User: Which surface of the target does this binder cover? The target is a DinB family protein from Leptospira, and the design is a 74-residue minibinder.

Target: MEKSFPMKDFFLRNHAYHLWATNLLFQSIDKLPKDDDKKDIGLFFKSIHGTLNHLLVVEKVWFSRVTGKVYVPNSLGEELEINQSKLREELLLNMEKWKDWIQSFDDTQWQNVFRYKTMRGFEAELLYCDVLHHNMNHRTHHRGQITAAITQLGGPSPEIDYVYYLQSLGKSYVESN

Starting design: SRREREELREAVRRLLRTMSREEAKALRRAVREEIFELADSPDADSEAGKEAIDILLDMNAVIADHLGIDLDDV

Folding the sequences together gives this model.
């Protein structure tokens, strides 16, 4: 029997990392003075809060695509939640939906073509694995912007390098491989 | 058809040229509301429902482009 690299397990581990990193990010945001997360400090989506809303918008757009549901945001910068605690709840809920989707995905189909229309109506296609890779990469991209913003605001930047997540798993990670 | 769809897009563009920015925003809200209502209906998965949603998505894209709203994603 030929050994294969189980892409589902790779994506589930990466998803668990992103959840871990997101929770630590919110712990750091909680240490900022009131409303500092909403200050316009020159990010593309203006503030930490604006960038977190953008993450939720994009996560929902891609989730609607892969599930065949319809979701049309007002804009890529739409403020879905004004309240930071509610935004946090919605982001975490969305990540649980993504975890369930990855768990249920047919592991033989990661290299299958996924076809969709962009929000401007152009036809596009990606491999399913590249949809996930993009989604994971997009999370890291914007978290990097947010950690830089936390530092600029004088807050403690969270230590969320992927290697720190792996270390948090302790010896069970190494022993299982 | 592709020809019919492009004729629709052009008709929407002509209509938008007669509208104020606020009128165009209101039209887009109405289109988005109709998309959400249709997508939640029992008919959403029918061939007619899918085509209606696709037409409305096309209209939304044309209106958003007219308004300068960024809907492109990576």
């Amino acid at each position: 029997m030929e050994k294969s690299f189980p892409m589902k397990d790779f994506f589930l581990r990466n998803h668990a990392y992103h959840l871990w990193a997101t929770n630590l990010l919110f712990q750091s945001i909680d240490k900022l003075p009131k409303d500092d997360d909403k200050k316009d400090i020159g990010l593309f989506f203006k503030s930490i809060h604006g960038t977190l809303n953008h993450l939720l918008v994009v996560e929902k757009v891609w989730f609607s695509r892969v599930t065949g549901k319809v979701y049309v945001p007002n804009s890529l910068g739409e403020e879905l939640e004004i309240n930071q605690s509610k935004l946090r709840e919605e982001l975490l809920l969305n990540m649980e939906k993504w975890k369930d989707w990855i768990q249920s995905f047919d592991d033989t189909q990661w290299q299958n073509v996924f076809r969709y229309k962009t929000m401007r109506g152009f036809e596009a296609e990606l491999l399913y694995c590249d949809v996930l890779h993009h989604n994971m990469n997009h999370r890291t991209h914007h978290r990097g912007q947010i950690t830089a913003a936390i530092t600029q605001l004088g807050g403690p930047s969270p230590e969320i390098d992927y290697v720190y997540y792996l270390q948090s798993l302790g010896k069970s990670y190494v022993e299982s491989n | 058809s592709r020809r019919e769809r492009e004729e629709l897009r052009e008709a929407v563009r002509r209509l938008l040229r007669t509208m104020s920015r606020e009128e165009a925003k209101a039209l887009r809200r109405a289109v988005r509301e109709e998309i959400f209502e249709l997508a939640d209906s029992p008919d959403a998965d029918s061939e007619a429902g899918k085509e209606a949603i696709d037409i409305l998505l096309d209209m939304n894209a044309v209106i958003a482009d007219h308004l300068g709203i960024d809907l492109d994603d990576v």

Expert: It covers two stretches of the target, the loop from V70 to L76 and the segment from K117 to R120. Binder helix 2 lies along the first, helix 3 meets the second, and the tail reaches both. All structures and binding effects here are computed estimates that await experimental confirmation. Each candidate is built on and compared with the template, the best design so far.

User: Binder F36 rests on target V72, and binder D65 forms a salt bridge with target R120. Hypothetically, would F36M+D65E make binding worse or better?

Expert: Neither, by prediction, so the template stays. The methionine only grazes target V72, and the glutamate has no lasting partner. Neither original contact seems essential.

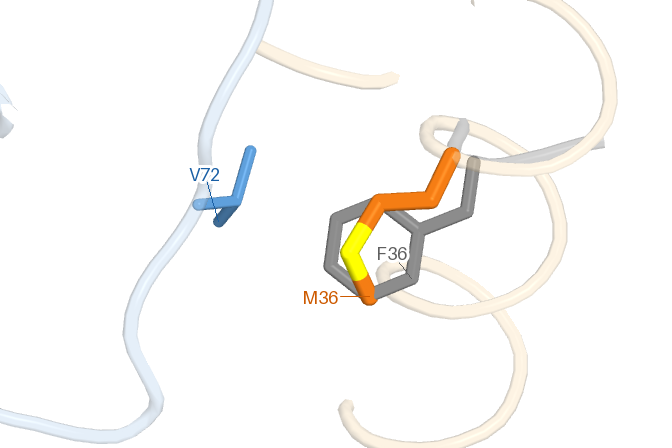
F36M beside target V72, with the old side chain gray, the new one orange and the target blue. Each close-up shows one of several predicted models, with close polar atoms joined by dashes; some don't hold up in repeat predictions, and the text doesn't count them.

User: Binder R28 hydrogen-bonds to target P73 and N74, and binder A39 sits on target V70. Does R28L+A39D make a better binder?

Expert: No, a far worse one is predicted, with no reliable placement on the target. Leucine cannot make arginine's side-chain hydrogen bonds, and aspartate puts a charge beside a hydrophobic valine. Either could be responsible.

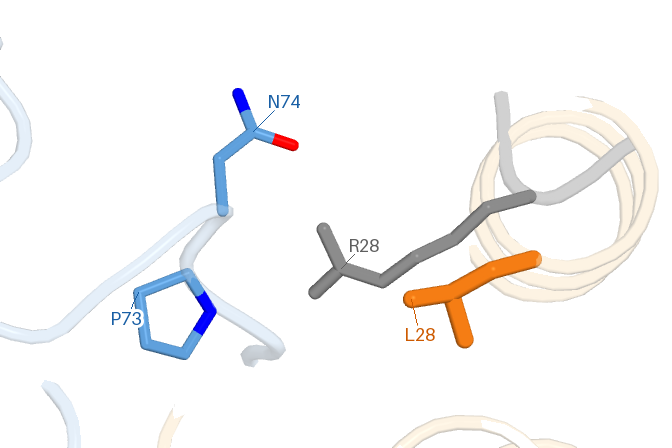
R28L beside target P73 and N74.

User: Binder A61 lies against target R120, while the binder's last residue, V74, brushes target W62 and Y116. What happens with A61Q+V74L?

Expert: Predicted binding gets weaker, and the candidate's position is uncertain. Glutamine may crowd the place where helix 3 meets the target, but the two edits are not separated.

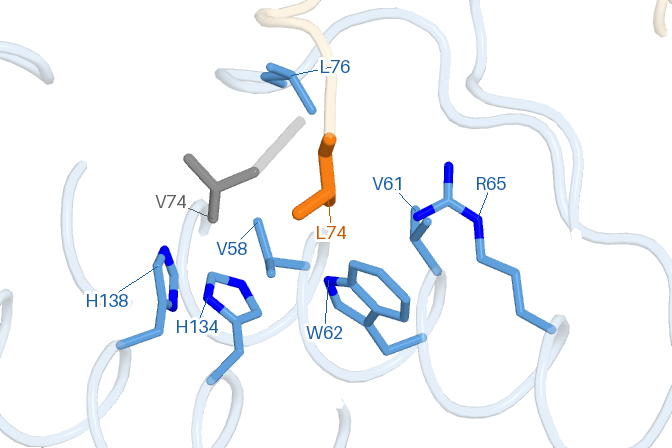
V74L laid onto the earlier pose, near target V61, W62, R65 and L76.

User: Binder I35, on helix 2, touches target V72. Does I35W weaken or strengthen binding?

Expert: It weakens modelled binding, and no dependable arrangement emerges. Tryptophan is hydrophobic too, but probably too bulky to fit between helix and loop.

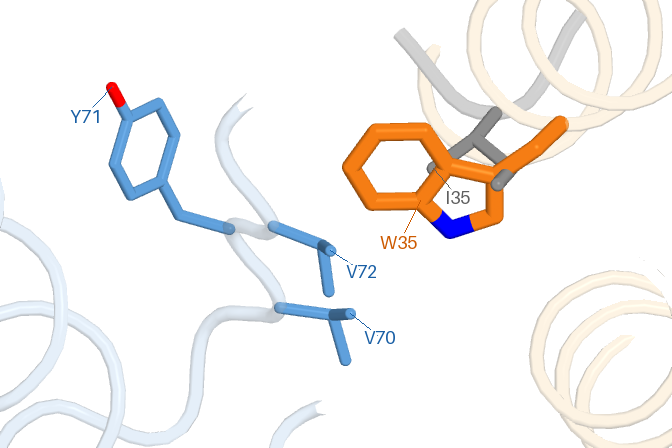
I35W beside target V70, Y71 and V72.

User: Binder R32 lies across target V72 and N74 and hydrogen-bonds to the V72 backbone. Would R32S make binding worse or better?

Expert: Far worse, in the prediction, with no convincing bound position. Serine is probably too short to reach that backbone or cover the loop as arginine does.

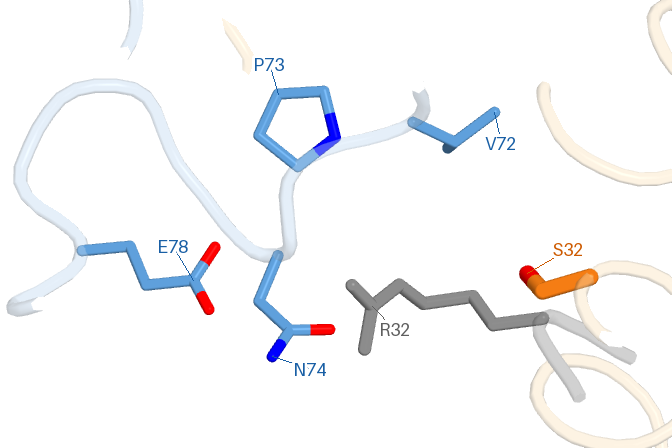
R32S beside target V72, P73, N74 and E78.

User: Does A39S, at the binder alanine resting on target V70, make a better binder?

Expert: Yes, it is predicted to, and this candidate becomes the template. The serine hydrogen-bonds to the backbone of target V70 and touches K69 too. A small hydroxyl plausibly suits the exposed backbone without crowding it. The binder also shifts, bringing its I35 onto target V70 and moving its F36 from target V72 to Y71, so the new bond may be only part of the gain.

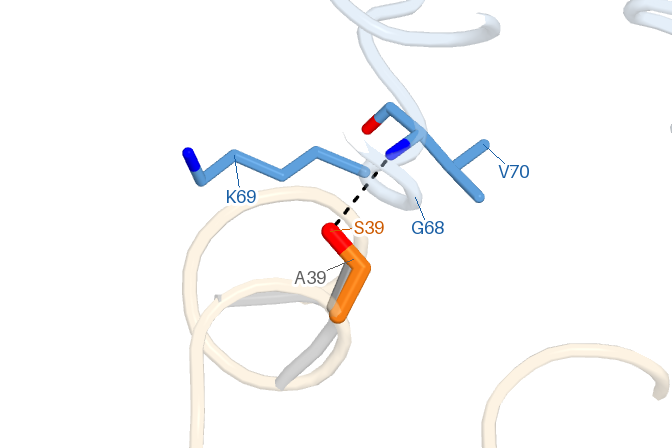
A39S near target G68, K69 and V70, with the old binder laid onto the new pose.

User: Binder L57 touches target K117 and G121, binder N60 hydrogen-bonds to the target M119 backbone, and binder D73 meets target R120 and F122. What happens if we go with L57R+N60K+D73A?

Expert: Computed binding gets much weaker, leaving no trustworthy pose. Adding two positive charges and removing a negative one near target K117 and R120 may cause repulsion, though no single edit can be blamed.

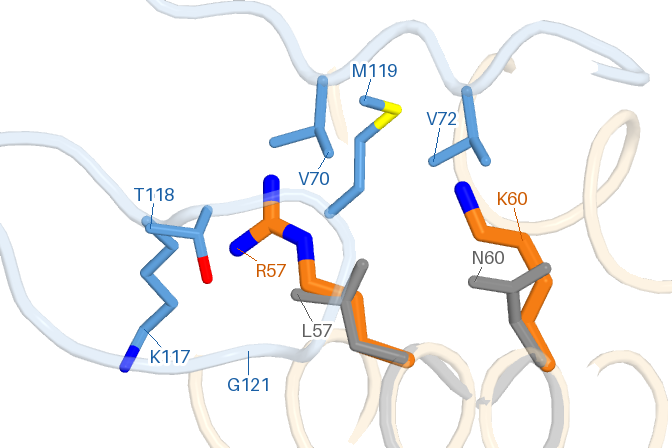
L57R+N60K laid onto the earlier pose, near target V70, K117, M119 and G121.

User: Binder I35 contacts target V70 and V72, and binder L71 leans on target R120. Does I35M+L71K weaken or strengthen binding?

Expert: It greatly weakens predicted binding. The methionine still meets both valines, and the lysine's backbone hydrogen-bonds to target R120, but the binder shifts and its R32 loses part of its hold on the loop. A positive lysine may be unwelcome beside the target arginine, although the methionine could also contribute.

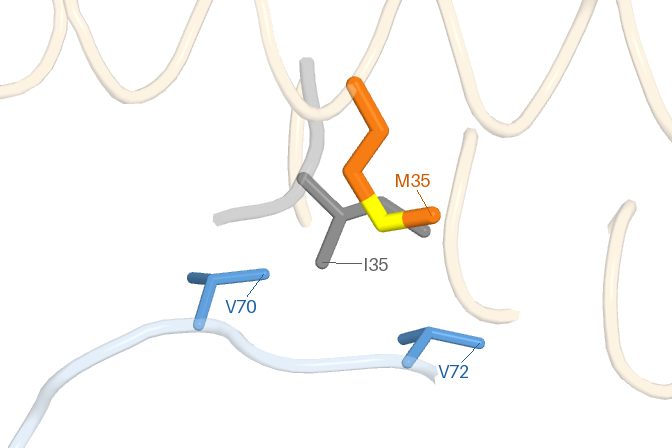
I35M beside target V70 and V72.

User: Binder R32 now hydrogen-bonds to the backbones of target V72 and P73. Hypothetically, would R32I make binding worse or better?

Expert: Far worse, as modelled. Isoleucine keeps only a contact with target V72, and in the shifted pose binder R28 loses a hydrogen bond to target N74. With serine also faring badly, this position seems to need arginine's reach and hydrogen-bond donors.

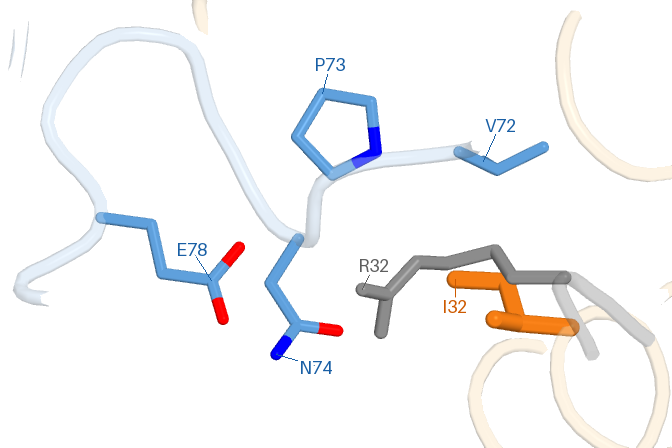
R32I beside target V72, P73, N74 and E78.

User: Binder F36 now rests against target K69 and Y71. Does F36M alone make a better binder?

Expert: No, it is predicted to be about the same, and the template stands. Methionine still touches target Y71, while contacts with target K69 disappear, including a salt bridge from binder D40. That lysine appears to matter little.

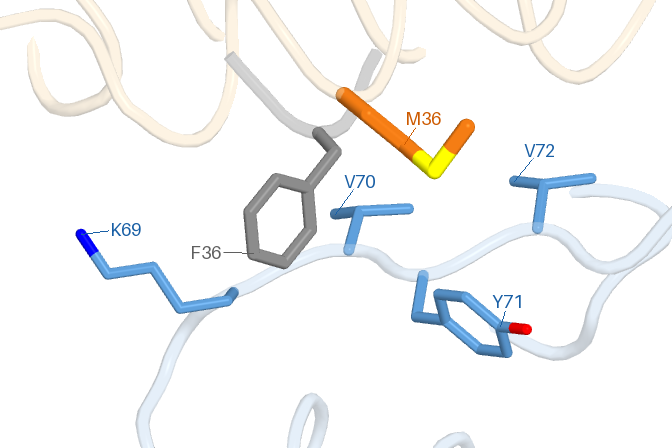
F36M beside target K69, V70, Y71 and V72.

User: Besides that phenylalanine on target K69 and Y71, binder L71 touches target R120, and the backbone of binder V74 hydrogen-bonds to target R65. What happens with F36H+L71F+V74L?

Expert: Predicted binding improves, and all three edits join A39S in the template. Binder H36 stays on target Y71 and adds a hydrogen bond to the target V72 backbone. Binder F71 spreads over target V72, M119 and R120, while binder L74 only skims target R65, Y116 and T118. The added bond and the broader aromatic contact are both plausible causes, but neither is isolated.

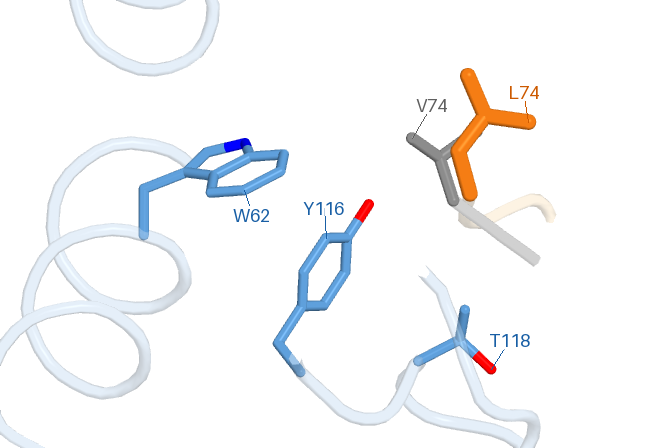
V74L beside target W62, Y116 and T118.

User: Binder D54, on helix 3, lies against target K117 and forms a salt bridge with it. Does D54S weaken or strengthen binding?

Expert: Neither; computed binding is steady, and the template keeps its aspartate. Serine makes no persistent target contact, so this design apparently can spare the bridge.

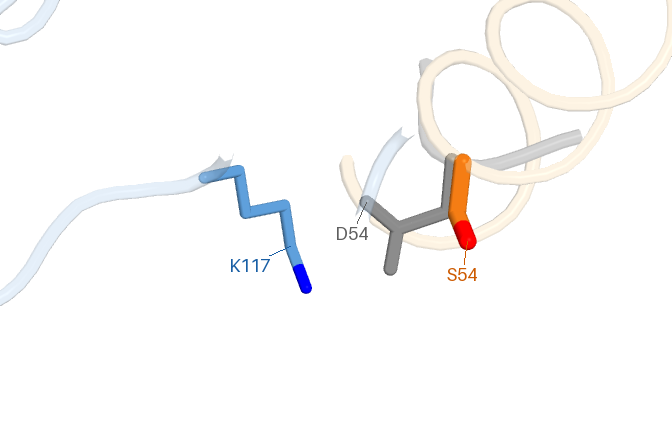
D54S beside target K117.

User: Binder E47, on helix 3, has no regular target contact, and binder D72 just grazes target L76. Would E47P+D72R make binding worse or better?

Expert: Better, by prediction, and both edits enter the template. Binder R72 lies against target L76, and its backbone hydrogen-bonds to target R120. Binder I53 and L57 also gain contact with target V70. Arginine's long carbon stem may cover leucine better than aspartate does, while proline, still without a target partner, might steady the start of its helix. Their shares are unknown.

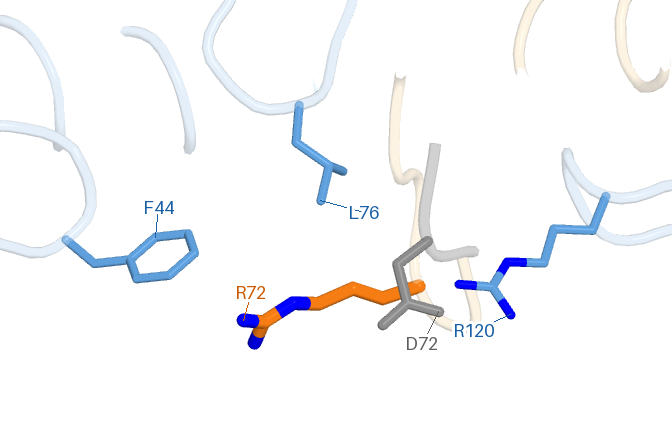
D72R beside target F44, L76 and R120.

User: Binder R29, on helix 2, has no stable target partner, and binder D54 still pairs with target K117. Does R29K+D54S make a better binder?

Expert: No, the prediction is a worse one. The new lysine remains unpaired, and the serine scarcely reaches target K117. Losing that charge pair is a likely cause, even though binder D65 gains a salt bridge with target R120.

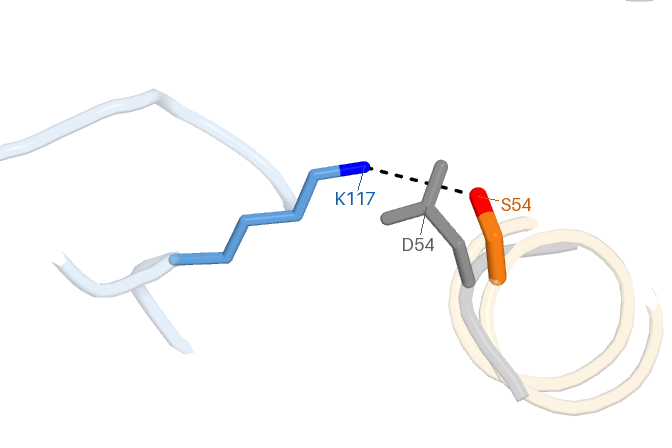
D54S, from R29K+D54S, beside target K117.

User: What happens on this template with D54S alone, at the aspartate paired with target K117?

Expert: Modelled binding gets weaker. Serine merely brushes the lysine and the other contacts hold, which points to the lost salt bridge. Since the same edit is neutral before E47P+D72R, the bridge's value seems to depend on the rest of the binder. The contacts do not show why.

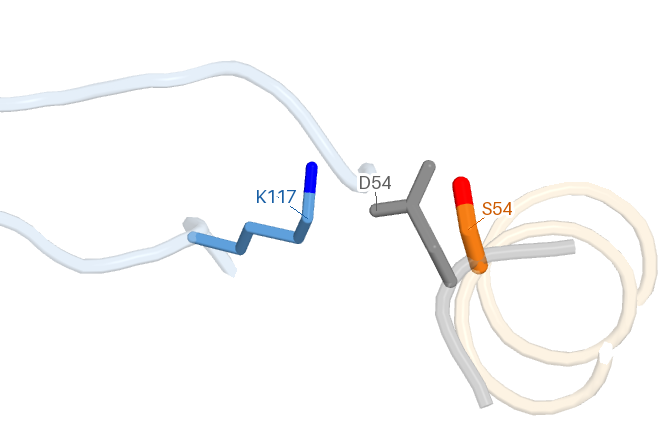
The single edit D54S beside target K117.

User: Binder I55 has no sustained target contact but neighbours that aspartate bridging to target K117. Does D54S+I55V weaken or strengthen binding?

Expert: It is expected to weaken it. Binder S54 and L57 both touch target K117, and the valine finds no partner. Uncharged contact apparently cannot replace the salt bridge here, even with a new hydrogen bond from binder D73 to target T118.

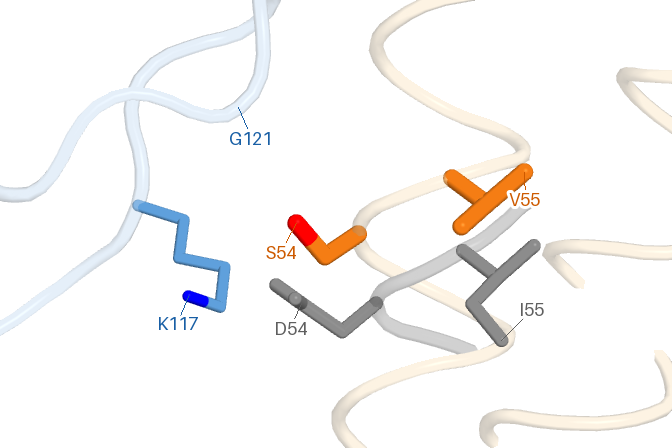
D54S+I55V near target K117 and G121.

User: Binder R28 hydrogen-bonds to target P73 and N74, binder D58 has no steady partner, and binder F71 covers target P73 through L76 plus M119. Hypothetically, would R28H+D58Q+F71G make binding worse or better?

Expert: Worse, as computed, so the template stays. Histidine keeps a hydrogen bond to target N74 but loses those to the loop backbone. Glutamine only skims target R120 and G121, and glycine gives up the ring's broad contact. The shorter donor and the missing ring could each explain the decline.

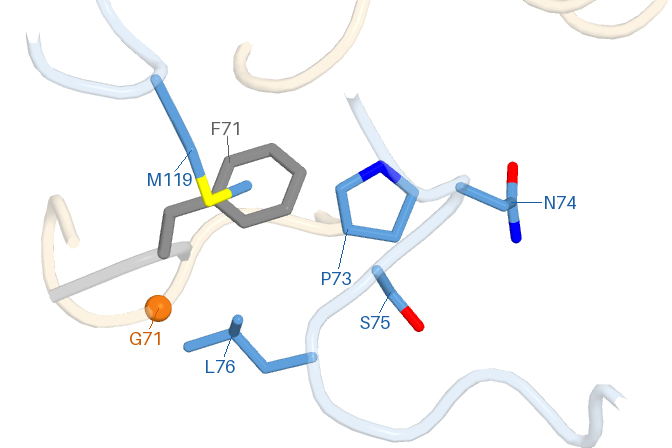
F71G beside target P73, N74, S75, L76 and M119.

User: Which design is best overall, and what does this target want from a binder?

Expert: The best carries F36H+A39S+E47P+L71F+D72R+V74L. It is predicted to bind far better than the start, with a confidently modelled interface.

Final design: SRREREELREAVRRLLRTMSREEAKALRRAVREEIHELSDSPDADSPAGKEAIDILLDMNAVIADHLGIDFRDL

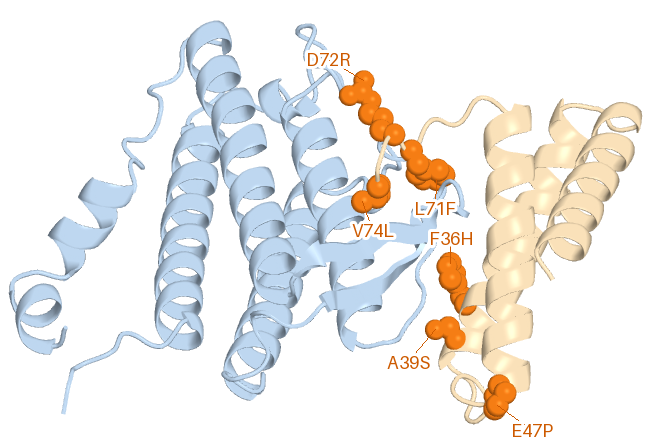
The final complex, with the target pale blue, the binder pale orange and side chains that differ from the start as orange spheres.

The predictions favor a helix 2 that hydrogen-bonds to the target's loop backbone from V70 to N74. On the binder, that means long arginines at 28 and especially 32, a small serine at 39, and histidine at the more tolerant position 36. Medium-sized hydrophobic side chains at binder 35, 53 and 57 cover target V70, with 35 also reaching target V72.

They also favor aspartate at binder 54, opposite target K117, at least in the final design. In the tail, binder F71, R72 and L74 together cover target L76 and M119, and the leucine reaches target V61 and W62, though each arrives alongside other edits.

The predictions disfavor serine or isoleucine at binder 32 and a bulky ring at 35. Less certainly, because the evidence comes from combined edits, they argue against a charge at binder 39, a larger residue at 61, stripping the ring from 71, and positive side chains at 57, 60 or 71, near target K117 and R120.